Edits to an antibody Fv against ribonuclease VapC

The target is VapC, a bacterial ribonuclease of the kind found in toxin-antitoxin systems. Its sequence is: MAAVIYLDTHVVVWLYAGDLELLPQGVRDLLEREELVISPMVELELQYLYESGRTTQPARVVVDALEEEIGLSRCGLPFGQVIAKALEQDWTRDPFDRVIVAQARARRLPLVTRDQTIRDHYREAIWIE

The site is a mostly helical surface, where a hydrophobic patch rich in leucine lies among glutamates and exposed backbone groups. The binder is an antibody Fv that meets this surface through its VH chain.

The starting design is: VH: QVQLVQSGAEVKKPGASVKVSCKASGYTFTLSTIHWVRQAPGQGLEWVGWIRIYFGSTFYAQKFRGRVTMTRDTSISTAYMELSRLRSDDTAVYYCARSRGKSKTGELDYWGRGTLVTVSS VL: QAVLTQPPSVSGAPGQRVTISCTGSSSFSGGGFYVHWYQQLPGTAPKLLIYGNSNRRSGVPDRFSGSKSGTSASLAITGLQAEDEADYYCQSYDSSSGRVVFGGGTQLTVL

All structures and binding outcomes here are computed predictions, and none is measured in the laboratory. Binder residues carry their chain name, VH or VL, and residues without one belong to the target. Numbering is sequential along each chain, not by an antibody scheme. Each round edits the reference, meaning the best design so far, and is compared with it.

1. In CDR-H3, VH Arg98 forms a salt bridge with Glu69, while VH Arg100 lies against Glu68 and Glu69 and hydrogen-bonds to the Glu68 backbone. Is the predicted effect of VH Arg98Ile/Arg100Tyr on affinity positive, negative or null? Negative, so the start remains the reference. The variant cannot be placed reliably on the target. Removing two positive charges beside two glutamates is the likely cause, though the edits cannot be judged separately.

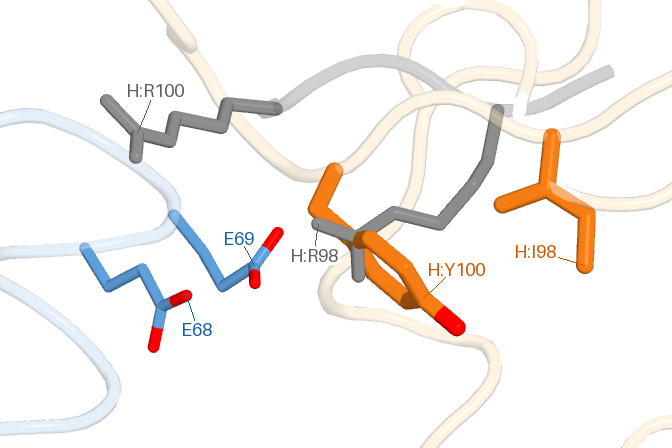
VH Arg98Ile/Arg100Tyr, with old side chains in gray, new ones in orange, and target Glu68 and Glu69 in blue. These views use one predicted model apiece and draw its polar contacts as dashes; the text goes by what most predictions agree on, which may be fewer bonds.

2. VH Lys102, also in CDR-H3, hydrogen-bonds to the backbone of target Leu31 and Glu34, touches Glu32 and Ile70, and pairs backbone to backbone with Glu69. Should we expect VH Lys102Tyr to leave binding intact or change it? Change it, for the worse. No dependable pose emerges. A large, rigid ring probably fits poorly where the slender lysine reaches the target backbone.

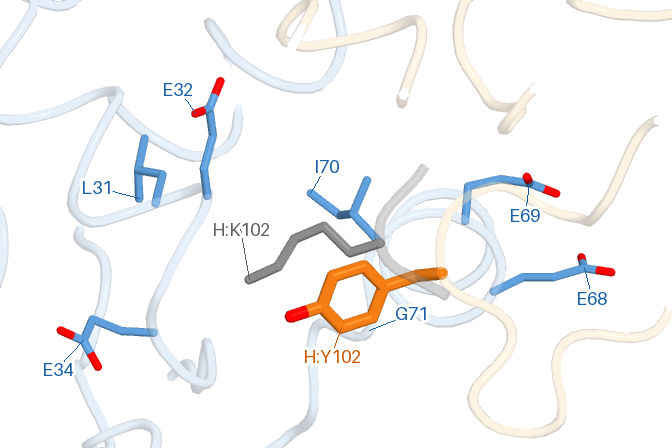
VH Lys102Tyr among target Leu31, Glu32, Glu34, Glu69 and Ile70.

3. VH Phe55 in CDR-H2 rests against target Leu15, Leu20, Arg28, Leu31 and Glu32. Is VH Phe55Ser a gain, a loss or neutral for predicted binding? A large gain, and the variant becomes the reference. The serine touches and hydrogen-bonds to Glu32, and its backbone bonds to Gln25. In CDR-H1, VH Thr28 now meets Tyr16, VH Thr30 meets Gly18 and VH Leu31 meets Leu15. Despite its many contacts, the ring may have been keeping the neighboring loop from settling onto the target.

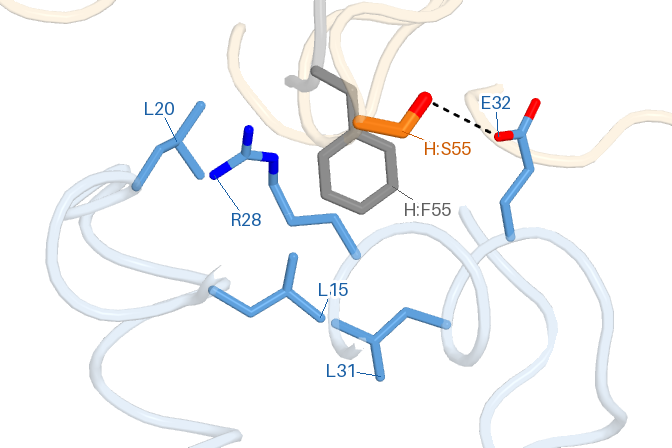
VH Phe55Ser with target Leu15, Leu20, Arg28, Leu31 and Glu32.

4. In this new reference, VH Lys102 still bonds to the backbone of target Leu31, Glu34 and Glu69 and touches Ile70. Which direction does modelled binding move with VH Lys102Asp? Steeply downward. The variant's position on the target is uncertain. Aspartate is probably too short to span the same gap, and it brings negative charge toward glutamates and backbone carbonyls.

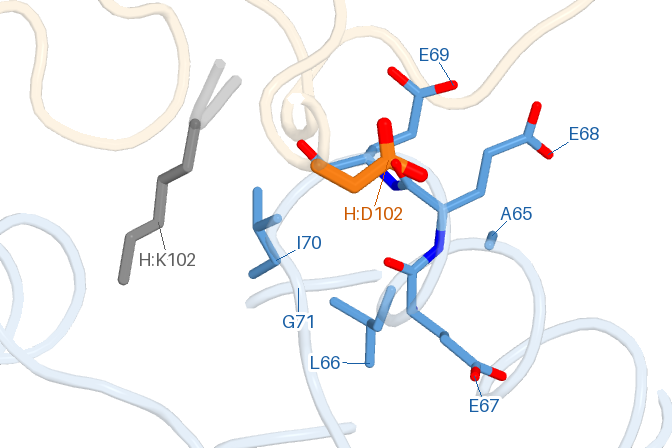
VH Lys102Asp laid onto the reference pose, near target Glu68, Glu69 and Ile70.

5. With the same lysine contacts at stake, how is predicted binding affected by VH Lys102Tyr now that VH Ser55 is present? Very negatively. Again no trustworthy pose results. The change in CDR-H2 does not rescue tyrosine, which suggests that its difficulty is local to CDR-H3.

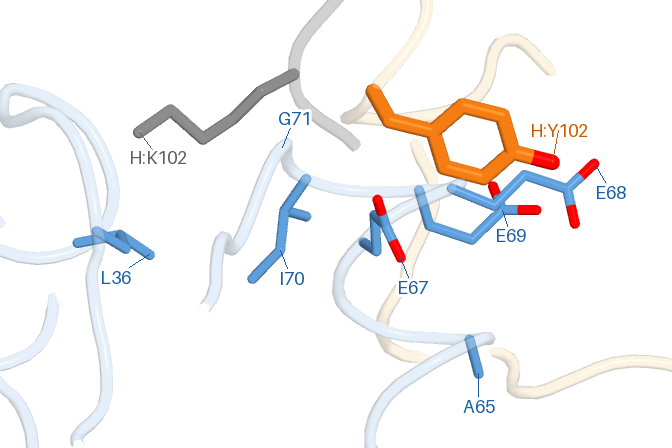
VH Lys102Tyr laid onto the reference pose, near target Leu36, Glu69 and Ile70.

6. VH Ser57 in CDR-H2 hydrogen-bonds to Glu32. Is the computed effect of VH Ser57Ile on affinity positive, negative or null? Negative. Isoleucine touches Glu32 without bonding to it, and VH Ser55 loses its packing there. VH Tyr54 gains a bond to Glu32, VH Lys102 gains one to that residue's backbone, and VH Thr74 meets Leu20. Even so, the carboxylate seems better served by a small hydroxyl than by a branched hydrocarbon.

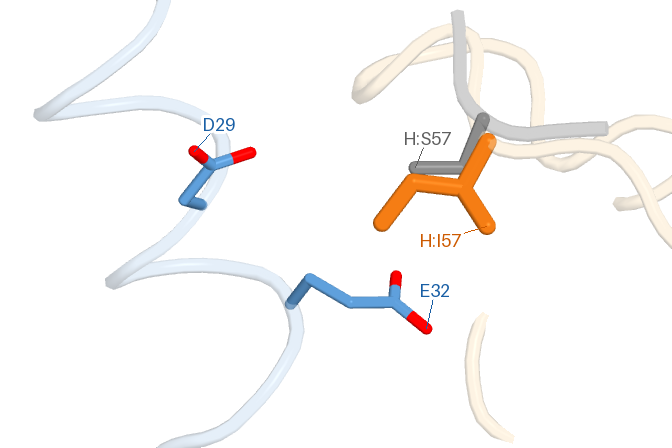
VH Ser57Ile beside target Asp29 and Glu32.

7. VH Gly101 in CDR-H3 shares a backbone-to-backbone hydrogen bond with Glu69. Should we expect VH Gly101Pro to preserve binding or change it? Change it, much for the worse. The complex is no longer predicted with confidence. Proline lacks an amide hydrogen and restricts backbone angles, either of which could disrupt the pairing with Glu69.

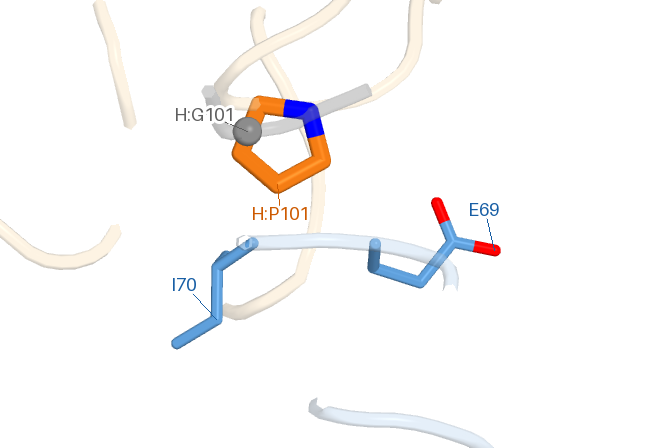
VH Gly101Pro beside target Glu69 and Ile70.

8. VH Arg98 holds its salt bridge with Glu69. Does VH Arg98Tyr count as a gain, a loss or neutral for predicted binding? A loss. Tyrosine hydrogen-bonds to Glu69, and VH Lys102 adds a bond to the Glu32 backbone. A neutral hydrogen bond apparently falls short of a charged pair here, a reading that also fits round 1.

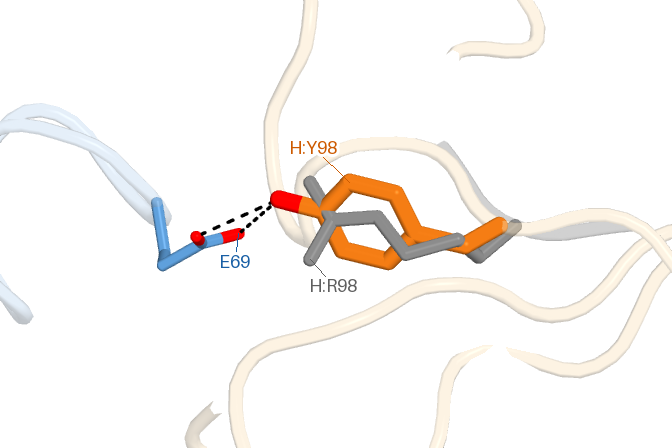
VH Arg98Tyr beside target Glu69.

9. VH Thr28 in CDR-H1 leans on Tyr16. Which way does modelled binding move with VH Thr28Glu? Downward. Glutamate keeps that contact and adds a hydrogen bond to Tyr16. VH Thr30 reaches Leu20 and VH Lys102 bonds to the Glu32 backbone, but the framework residue VH Thr74 loses its bond to the Gly18 backbone. The contacts do not clearly explain the result, though drawing a charged group partly out of water may be costly.

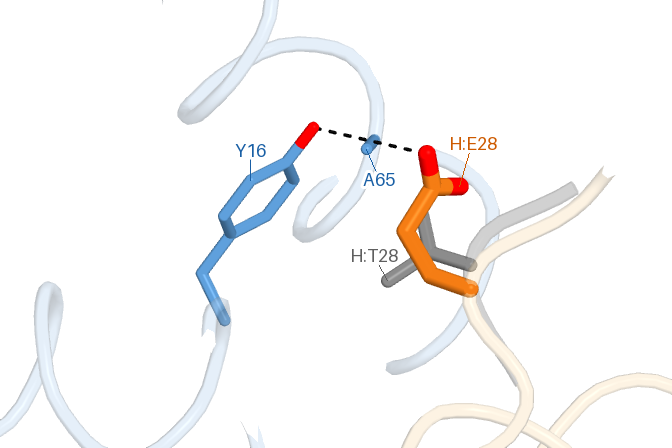
VH Thr28Glu with target Tyr16 and Ala65.

10. In CDR-H2, VH Arg52 and VH Ser55 both touch Glu32, adding a salt bridge and a hydrogen bond respectively, and the serine's backbone bonds to Gln25. How is predicted binding affected by VH Arg52Gly/Ser55Gly? Very negatively. The Gln25 bond survives, but only a grazing contact from VH Gly52 remains of the pair's hold on Glu32. VH Tyr54 gains bonds to target Arg28 and Leu31 and VH Thr30 meets Leu20, while contacts with Tyr16, Gly18 and Ala65 are lost elsewhere. Releasing Glu32 probably matters most, but neither edit can be singled out.

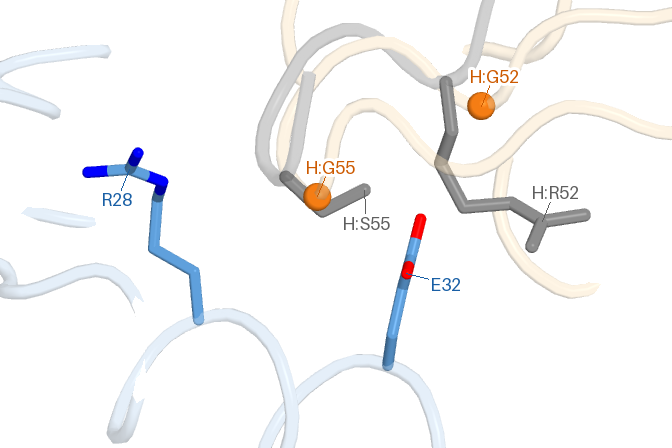
VH Arg52Gly/Ser55Gly with target Arg28 and Glu32.

11. VH Leu31 in CDR-H1 nestles among Leu15, Ala65, Leu66, Glu69 and Ile70. Is the predicted effect of VH Leu31Phe on affinity positive, negative or null? Strongly negative. There is no reliable pose to inspect. Both side chains are hydrophobic, so the likely problem is that a broad, flat ring overfills a hollow suited to leucine.

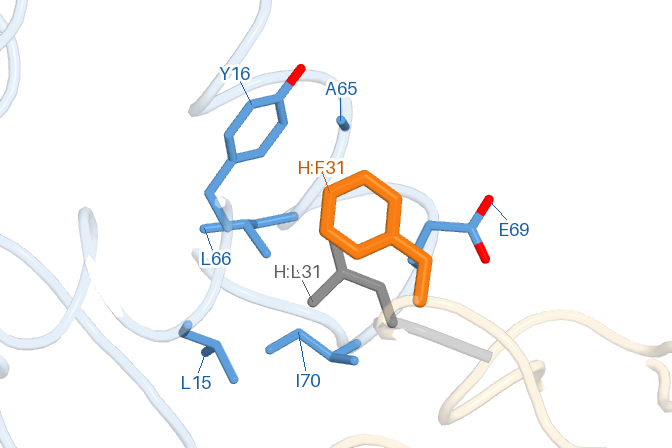
VH Leu31Phe among target Leu15, Tyr16, Ala65, Leu66, Glu69 and Ile70.

12. VH Tyr54 in CDR-H2 covers target Leu15, Leu31, Glu32 and Ile70. Should we expect VH Tyr54Ile to leave binding intact or change it? Change it, greatly for the worse. Isoleucine reaches only Leu15 and Arg28. Other binder residues gain contacts with Leu20 and the Tyr16 backbone, but VH Leu31 leaves Ala65 and VH Thr74 loses its Gly18 bond. The shorter side chain seems unable to bridge the hydrophobic patch as the ring does.

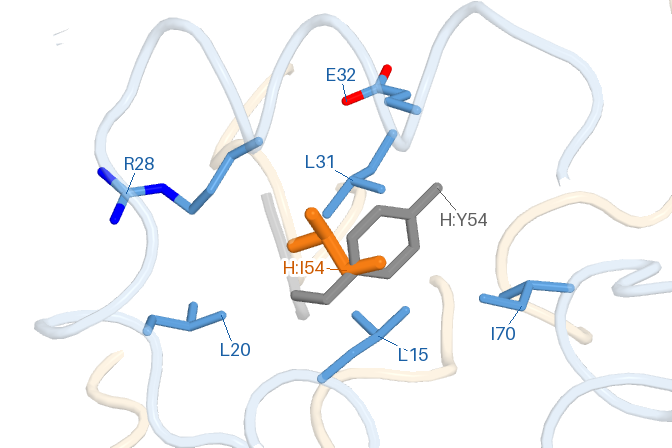
VH Tyr54Ile with target Leu15, Arg28, Leu31, Glu32 and Ile70.

13. VH Thr28 still rests on Tyr16. Is VH Thr28Pro a gain, a loss or neutral for computed binding? A gain, and the edit joins VH Ser55 in the reference. Proline keeps the Tyr16 contact, and VH Lys102 adds a bond to the Glu32 backbone. That bond also appears in losing variants, so it is a weak explanation. More plausibly, the nonpolar ring suits the tyrosine better than threonine or glutamate does, or it steadies CDR-H1.

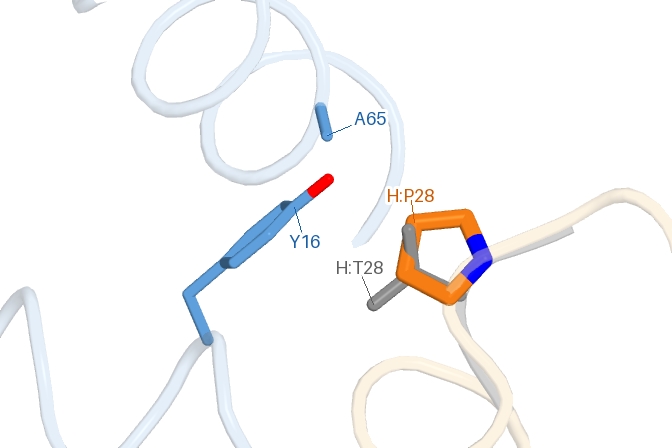
VH Thr28Pro with target Tyr16 and Ala65.

14. VH Arg100 lies along Glu68 and Glu69, while VH Lys102 touches Ile70 and bonds to the backbone of target Leu31, Glu32, Glu34 and Glu69. Which direction does predicted binding move with VH Arg100Lys/Lys102His? Upward, and both edits enter the reference. VH Lys100 keeps the packing and forms a salt bridge with Glu68. VH His102 retains the Glu69 and Ile70 contacts and trades the other bonds for one to the Ile70 backbone. VH Tyr54 leaves Ile70 and takes over bonding to the backbone of target Leu31 and Glu32. The salt bridge may help, and a compact polar ring may fit where tyrosine and aspartate do not, but neither edit is tested alone.

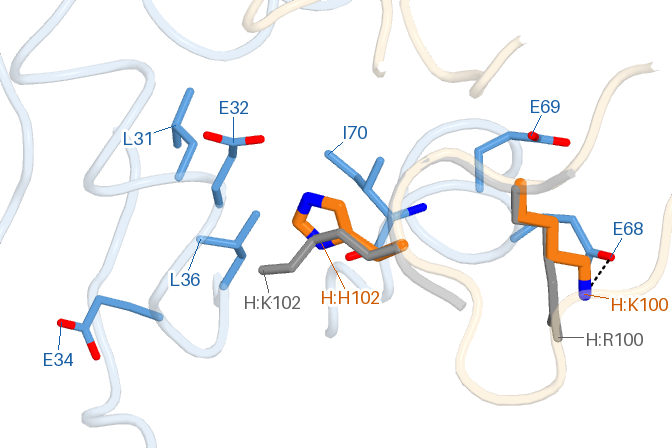
VH Arg100Lys/Lys102His with target Leu31, Glu32, Glu34, Glu68, Glu69 and Ile70.

15. VH Thr30 in CDR-H1 sits against Gly18. How is modelled binding affected by VH Thr30Tyr? Negatively, by a wide margin. The variant has no clear placement. Touching a glycine means lying close to the target's main chain, which probably leaves too little room for tyrosine.

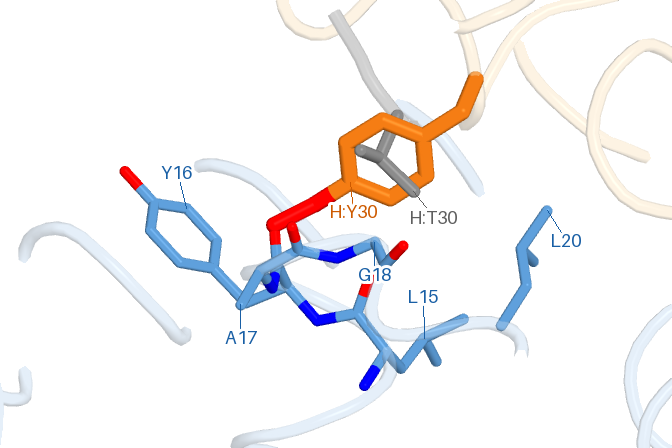
VH Thr30Tyr near target Leu15, Tyr16, Ala17, Gly18 and Leu20.

16. VH Arg52 presses against Glu32 and forms a salt bridge with it. Is the expected effect of VH Arg52Tyr on affinity positive, negative or null? Strongly negative. The pose is too uncertain to give contacts. Both this variant and the one in round 10 remove the charge, which points to the salt bridge, although ring bulk may also contribute here.

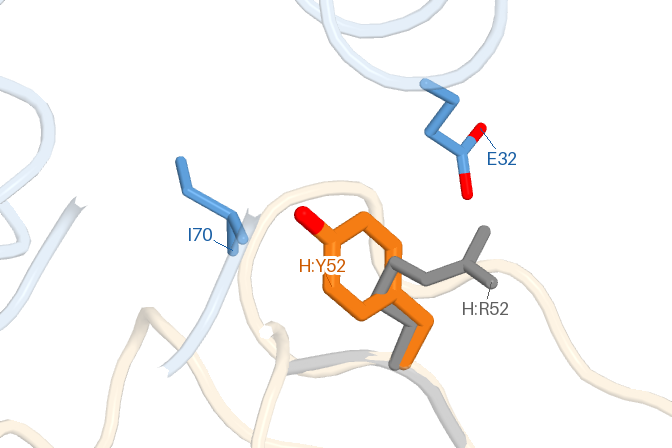
VH Arg52Tyr laid onto the reference pose, near target Glu32 and Ile70.

17. VH Ser55 touches Glu32 and hydrogen-bonds to it. Should we expect VH Ser55Phe, which restores the starting residue, to preserve binding or change it? Change it, much for the worse, so the reference stands. No convincing pose is found. The result mirrors round 3 and suggests that the ring both crowds the interface and deprives Glu32 of a partner.

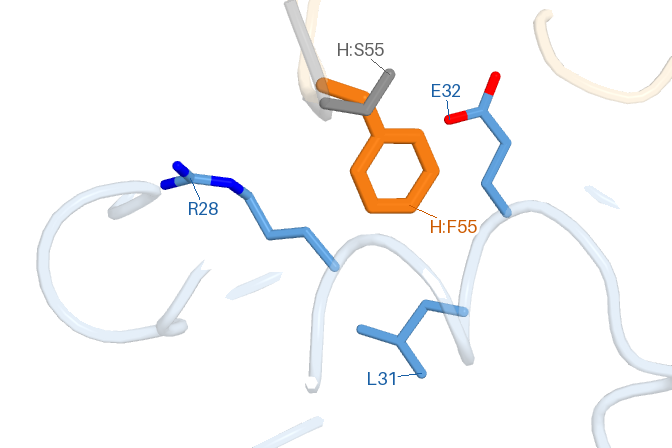
VH Ser55Phe with target Arg28, Leu31 and Glu32.

The best design overall is the one from round 14, which carries VH Thr28Pro/Phe55Ser/Arg100Lys/Lys102His with VL unchanged. It is predicted to bind far better than the start, and its interface is modelled with confidence.

Its sequence is: VH: QVQLVQSGAEVKKPGASVKVSCKASGYPFTLSTIHWVRQAPGQGLEWVGWIRIYSGSTFYAQKFRGRVTMTRDTSISTAYMELSRLRSDDTAVYYCARSKGHSKTGELDYWGRGTLVTVSS VL: QAVLTQPPSVSGAPGQRVTISCTGSSSFSGGGFYVHWYQQLPGTAPKLLIYGNSNRRSGVPDRFSGSKSGTSASLAITGLQAEDEADYYCQSYDSSSGRVVFGGGTQLTVL

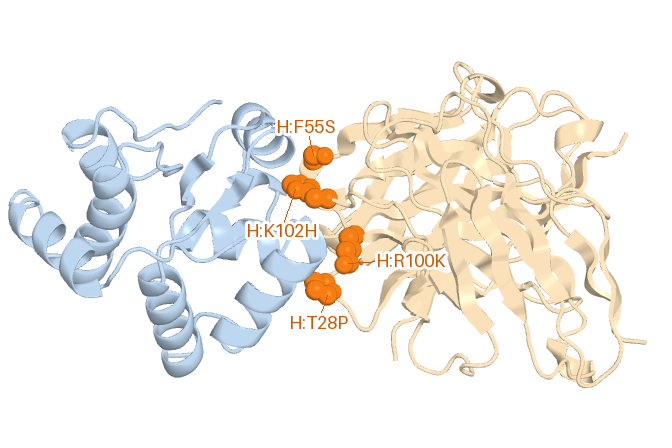
The whole final complex, with the target in pale blue, the binder in pale orange, and side chains that differ from the start as orange spheres.

What does this target want from a binder? The predictions favor charged or polar partners for its glutamates. Glu32 takes a salt bridge from VH Arg52 and hydrogen bonds from the small VH Ser55 and VH Ser57. Glu69 pairs with VH Arg98 and with the backbone of VH Gly101 and VH His102, while Glu68 pairs with VH Lys100. That lysine and the histidine are supported only as a pair.

On the hydrophobic patch, the predictions favor a close match in shape: leucine at VH 31, a tyrosine ring at VH 54, proline at VH 28 against Tyr16, and a compact residue such as threonine at VH 30.

They disfavor large aromatic rings at VH 30, 31, 55 and 102, acidic residues at VH 28 and 102, isoleucine at VH 54 and 57, proline at VH 101, and loss of the positive charge at VH 52 or 98. Extra contacts alone are a poor guide, since several variants gain some and still lose predicted binding, while the largest predicted gain comes from making a side chain smaller.